Biochemist: A methionine sits on a helix at this site, with acidic residues and arginines close by. What is the protein, and what do we start with?

Structural biologist: It is a VOC domain-containing protein from Apiospora, possibly just one domain of it. Every structure and effect here comes from computer modelling and scoring of the interface, not from experiment.

Biochemist: Then this is the target: MSSSSGNSSSSIAKVRSLDHLVLTVQNLQASVRFYESVLGMRHTTFSSGEGDSKTERHALVFGNQKINLHVKGREFEPKARRAQPGSADLCFLVDEDVEMVAARLRNQRADVEALEGGGVVDRTGARSKLRSVYVRDPDGNLVELSNEVGDSEMGGIKDVPGMEEVPVNPS

And this is the starting minibinder: QEEEEEAEELLASGGPLNRKQYNVLKRFYIALLDQLDELRAAFEEAGDDEERERIDKEEDAVGASADAAQRRLQ

Positions up to 74 will mean the binder, and higher numbers the target. What does round one, N23H/L36V, do?

Structural biologist: Both positions lie on the binder's second helix, but the starting design has no reliable placement on the target, so their contacts are unknown. Computed binding stays about level. The variant's placement is uncertain too, and the starting design remains the current lead.

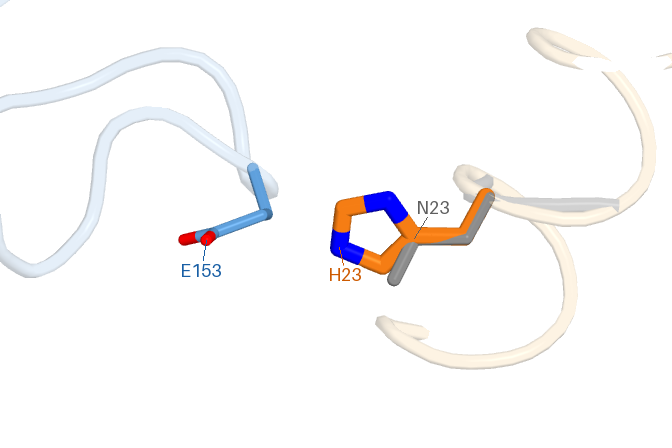
N23H near target E153, with the old binder overlaid on the new pose, the old side chain gray, the new one orange and the target residue blue. These views use one predicted model apiece and draw its polar contacts as dashes; the text counts only contacts that most of the models share.

Biochemist: What about K26R/L33I, on the same helix?

Structural biologist: Again, neither old residue has known partners. The pair scores below the current lead and is dropped. Both mutations are conservative, and without a dependable pose I can't explain the loss.

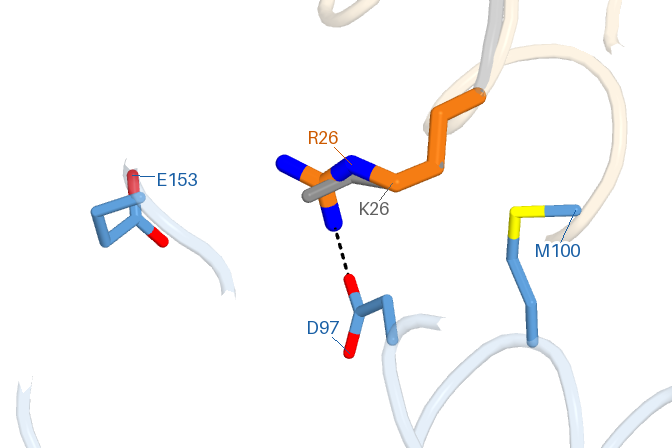
K26R with target D97, M100 and E153, the old binder overlaid on the new pose.

Biochemist: And Y29W/D37V?

Structural biologist: Y29 and D37 are also on helix 2, with no contacts I can assign. Computed binding goes up, and this becomes the current lead. There is now a credible pose, with W29 lying against target M100, A103 and R104, and V37 against N107. The larger ring probably covers the methionine and alanine well, while valine removes a charge that may be costly to bury. Either mutation, or both, could be responsible.

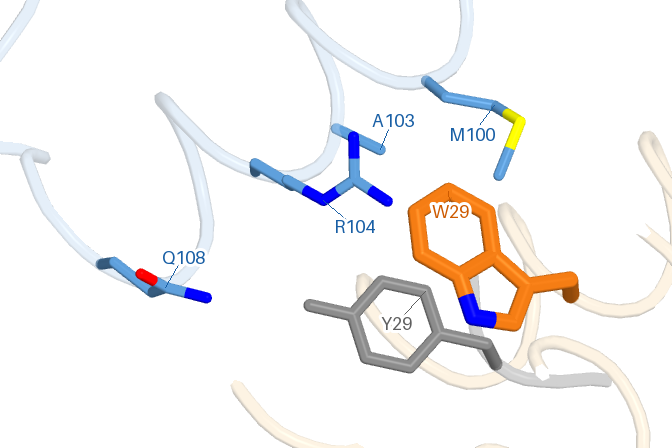
Y29W with target M100, A103, R104 and Q108.

Biochemist: How does K26R/L33M fare on that background?

Structural biologist: K26 forms salt bridges with target D97 and E99 and rests on M100, while L33 sits against A103. The result is a predicted loss, so both stay. In a shifted pose, R26 keeps D97 and M100 but loses E99. M33 leaves A103 for N107, touching it and making a backbone hydrogen bond. Lysine may fit between the acids better, though the mutations aren't separated.

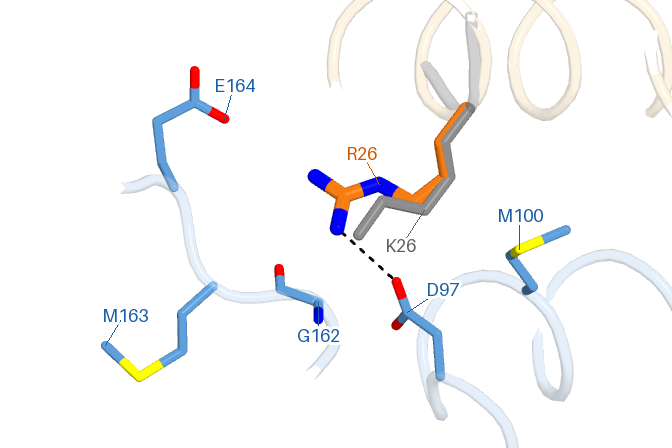
K26R with target D97, M100, G162, M163 and E164, the old binder overlaid on the new pose.

Biochemist: Round five is L17H/L33R. What happens?

Structural biologist: L17, in the loop before helix 2, has no lasting target contact, and L33 touches A103. Computed binding goes down sharply, and the variant can't be placed reliably. I suspect a long, charged arginine suits the small nonpolar A103 poorly, but the loop mutation may contribute.

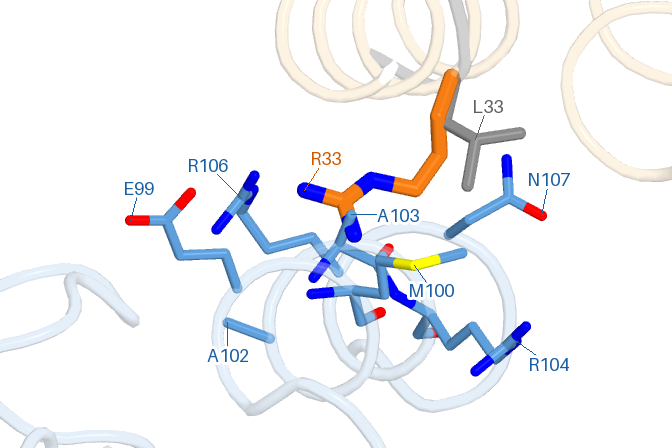
L33R overlaid on the earlier pose, with target E99, M100, A102, A103, R104, R106 and N107.

Biochemist: What does D34E do alone?

Structural biologist: D34, on helix 2, makes a salt bridge with target R106. The variant scores far below the current lead and has no trustworthy pose. Glutamate keeps the charge and adds just one methylene, so the acid's reach and geometry seem to matter as well as its sign.

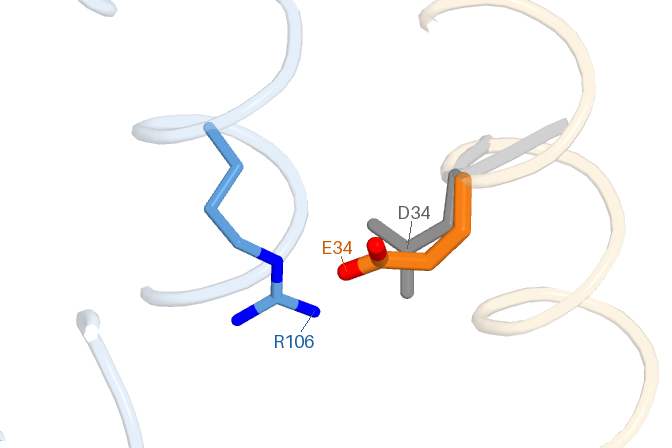
D34E overlaid on the earlier pose, with target R106.

Biochemist: And N23D/D34H?

Structural biologist: N23 has no consistent partner, while D34 pairs with R106. This is a large predicted loss, again without a settled pose, and the current lead stands. Histidine can't offer R106 a negative charge, which is a plausible cause, although N23D comes with it.

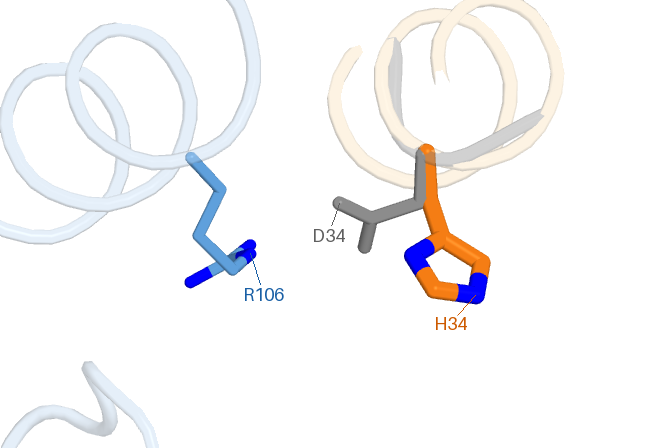
D34H from round seven, overlaid on the earlier pose beside target R106.

Biochemist: What comes of L36Q?

Structural biologist: L36, on helix 2, only grazes target N107. Computed binding goes up a great deal, and Q36 joins the current lead. It hydrogen bonds to N107, which a leucine side chain cannot do, so a polar partner apparently suits this spot. Elsewhere, binder R19 gains contact with M163, and L33 with R104, suggesting a closer overall fit.

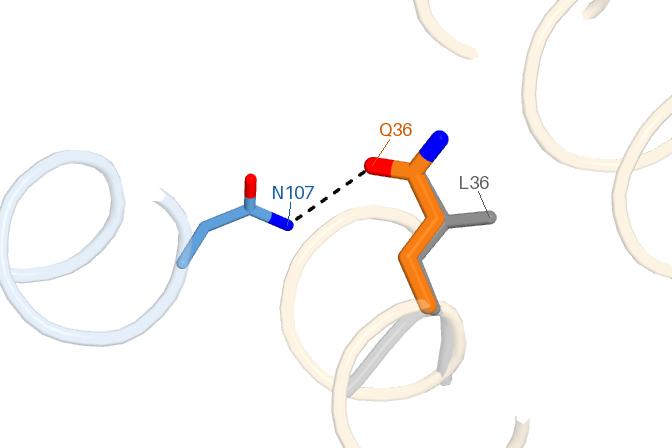
L36Q with target N107, the old binder overlaid on the new pose.

Biochemist: Round nine combines N18E/D34H. How does it compare?

Structural biologist: Loop residue N18 has no stable contact at this stage, and D34 still bridges to R106. The pair scores far below the current lead, with no clear placement. Every variant that replaces D34 has lost its pose, which points to that salt bridge, though N18E isn't tested alone.

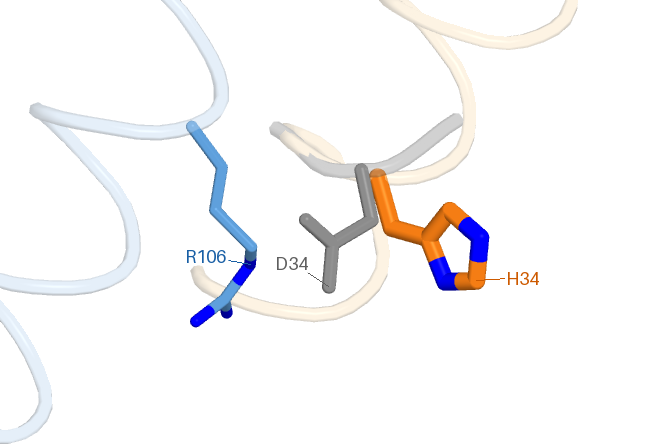
D34H from round nine, overlaid on the earlier pose beside target R106.

Biochemist: What about Y22W/Q74I?

Structural biologist: Y22, early in helix 2, just brushes target M100, and Q74 at the binder's end has no regular partner. There is a predicted gain, and both mutations are carried forward. W22 contacts D97, M100, I157 and V160, while I74 lightly touches R104 and P161. The broad indole seems to span the gap between M100 and the I157 region. That makes it the likelier contributor, but the round doesn't isolate it.

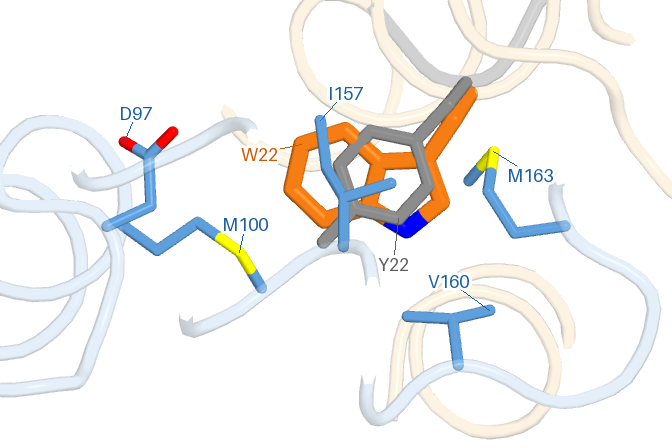
Y22W with target D97, M100, I157, V160 and M163, the old binder overlaid on the new pose.

Biochemist: And P16F/R40Q?

Structural biologist: P16, in the loop, rests on target V166. R40, on helix 2, hydrogen bonds to N107, including its backbone. Computed binding goes down steeply, so neither mutation is kept. Neither F16 nor Q40 holds a contact, the binder shifts, and W22 loses V160. Glutamine may be too short to replace arginine here, and proline may be shaping the loop.

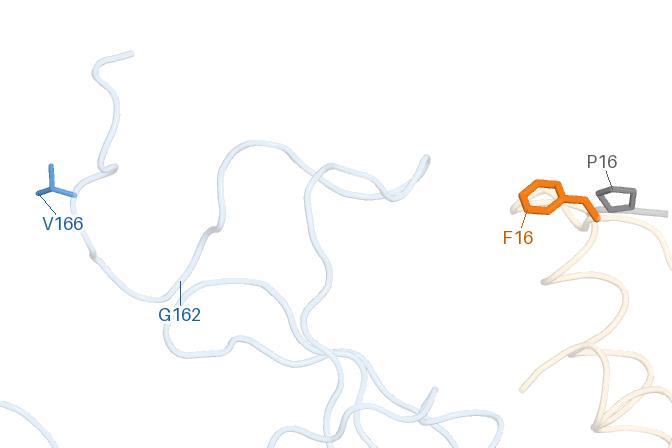
P16F with target G162 and V166.

Biochemist: Round twelve is R19E/W22Y. What follows?

Structural biologist: R19, at the start of helix 2, lies against target I157 and M163, and W22 covers D97, M100, I157 and V160. The predicted loss is large. With the pose altered, E19 merely skims E153, and Y22 makes only faint contact with D97 and M100. Both positions give up packing, and placing one glutamate near another probably doesn't help.

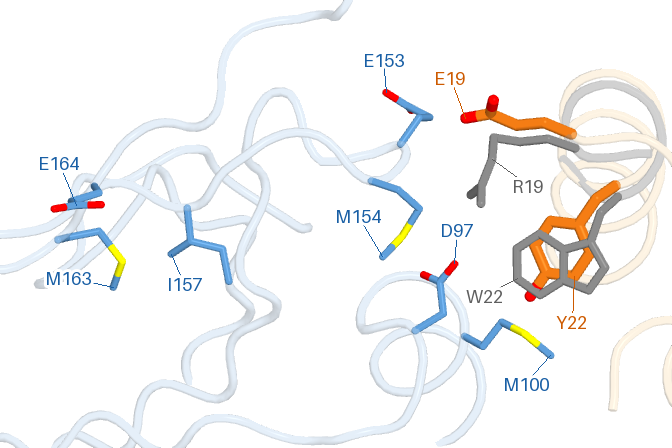
R19E/W22Y with target D97, M100, E153, M154, I157, M163 and E164.

Biochemist: How about V37P/I74Q?

Structural biologist: V37 sits against target N107, and I74 grazes R104 and P161. This variant scores far below the current lead. The binder moves, P37 hardly reaches N107, and Q74 has no lasting contact. L33 loses R104 and N107, including the backbone hydrogen bond, although D34 gains a hydrogen bond to N107. Proline inside helix 2 probably distorts it, but I can't exclude a share for I74Q.

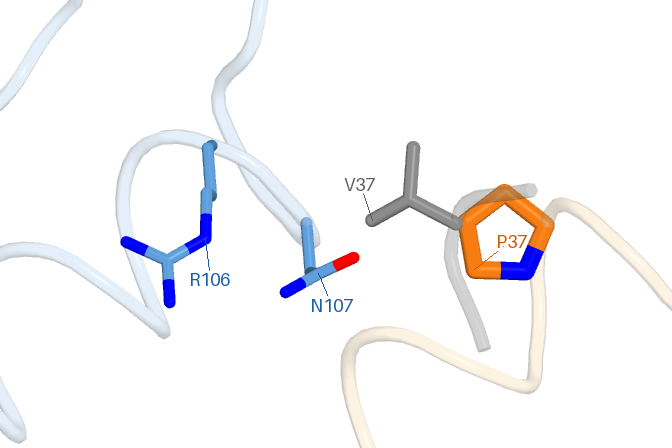
V37P with target R106 and N107.

Biochemist: What does L73F do?

Structural biologist: L73 reaches target M100 from helix 3. Computed binding goes down, so leucine stays. F73 still touches M100, but W29 loses A103 and R40 loses a hydrogen bond to N107. The bulkier ring seems to disturb how helix 2 sits without adding a new partner.

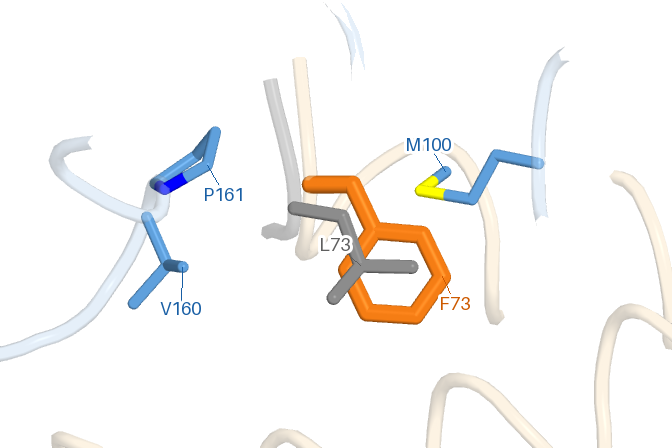
L73F with target M100, V160 and P161.

Biochemist: And N18T/S65T?

Structural biologist: In the current lead, N18 lies against target V166 and V168, while S65 on helix 3 has no steady partner. The variant scores about the same and isn't adopted. Neither threonine holds onto the target, the pose shifts, and W22 loses V160. Those particular contacts therefore look dispensable.

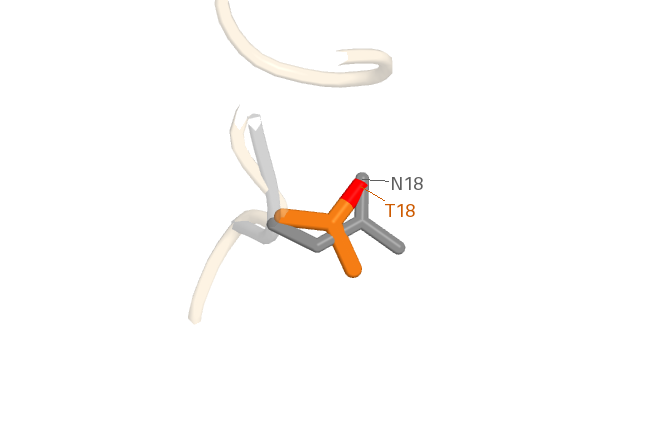
N18T, the old binder overlaid on the new pose, with no target residue near enough to draw.

Biochemist: What happens with R72L?

Structural biologist: R72, on helix 3, makes no persistent target contact. Computed binding is essentially unchanged, and the current lead stays. L72 finds no partner either, which probably explains the indifference, even though the binder shifts and W22 again lets go of V160.

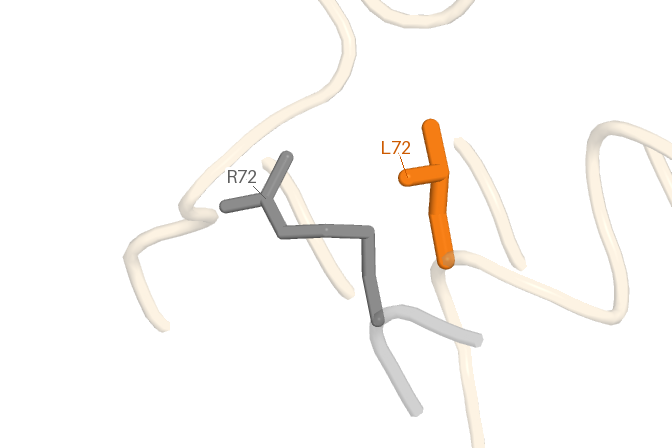
R72L, with no target residue near enough to draw.

Biochemist: And N18S/L33F?

Structural biologist: N18 touches target V166 and V168. L33 nestles against A103, R104 and N107, with a backbone hydrogen bond to N107. The pair brings a large predicted loss. In the shifted pose, S18 loses its partners and W22 loses V160. F33 keeps leucine's neighbors and adds Q108, but the hydrogen bond is gone. Since round fifteen tolerates similar losses at positions 18 and 22, I suspect the ring is too bulky at 33, though that isn't shown separately.

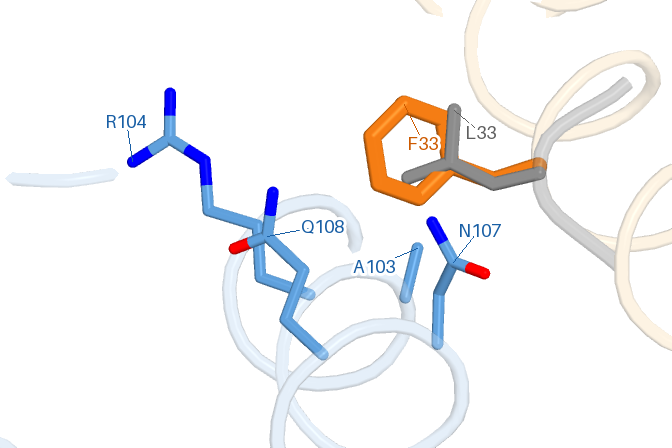
L33F with target A103, R104, N107 and Q108.

Biochemist: Which design comes out best overall?

Structural biologist: The one from round ten, carrying Y22W/Y29W/L36Q/D37V/Q74I. It scores far above the start, and its interface is predicted with confidence.

Its sequence is: QEEEEEAEELLASGGPLNRKQWNVLKRFWIALLDQQVELRAAFEEAGDDEERERIDKEEDAVGASADAAQRRLI

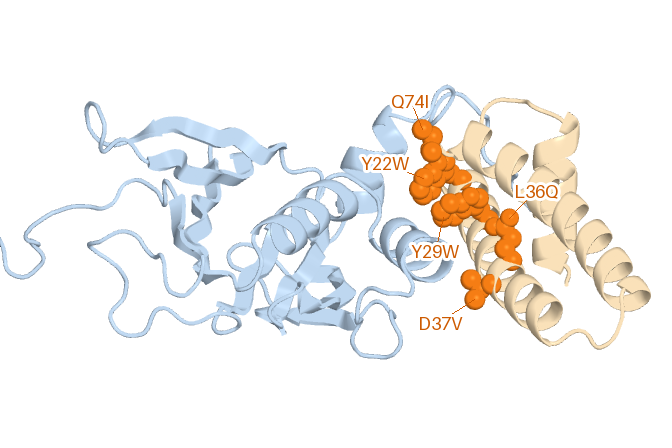
The whole final complex, with the target pale blue, the binder pale orange and side chains that differ from the start as orange spheres.

Biochemist: So what does this target want from a binder?

Structural biologist: The predictions favor one helix laid along the target's stretch from D97 to N107, with nonpolar side chains at its center. Tryptophans at binder positions 22 and 29 both meet M100, the first extending toward I157 and the second toward A103 and R104. I30 and L33 cover A103, and L73 supports the packing on M100 from helix 3. At one edge, R19 lies along I157 and M163, and P16 meets V166.

Around that center, they favor closely matched polar partners: lysine at 26 for D97 and E99, and aspartate at 34 for R106. Target N107 takes hydrogen bonds from glutamine at 36 and arginine at 40, with valine at 37 alongside. Single mutations support D34, Q36 and L73 most directly, while the other preferences rest on paired mutations or modelled contacts.

Biochemist: And what should a designer avoid?

Structural biologist: The predictions disfavor replacing D34, even with glutamate, and enlarging L73 to phenylalanine. Every variant that replaces L33 also scores below its lead, though always with a second mutation. With the same caveat, avoid proline within helix 2, an acid at 19, a return to tyrosine at 22, arginine at 26, and giving up P16 and R40. The mutations tried at 65 and 72, which have no steady contact with the target, bring no predicted gain.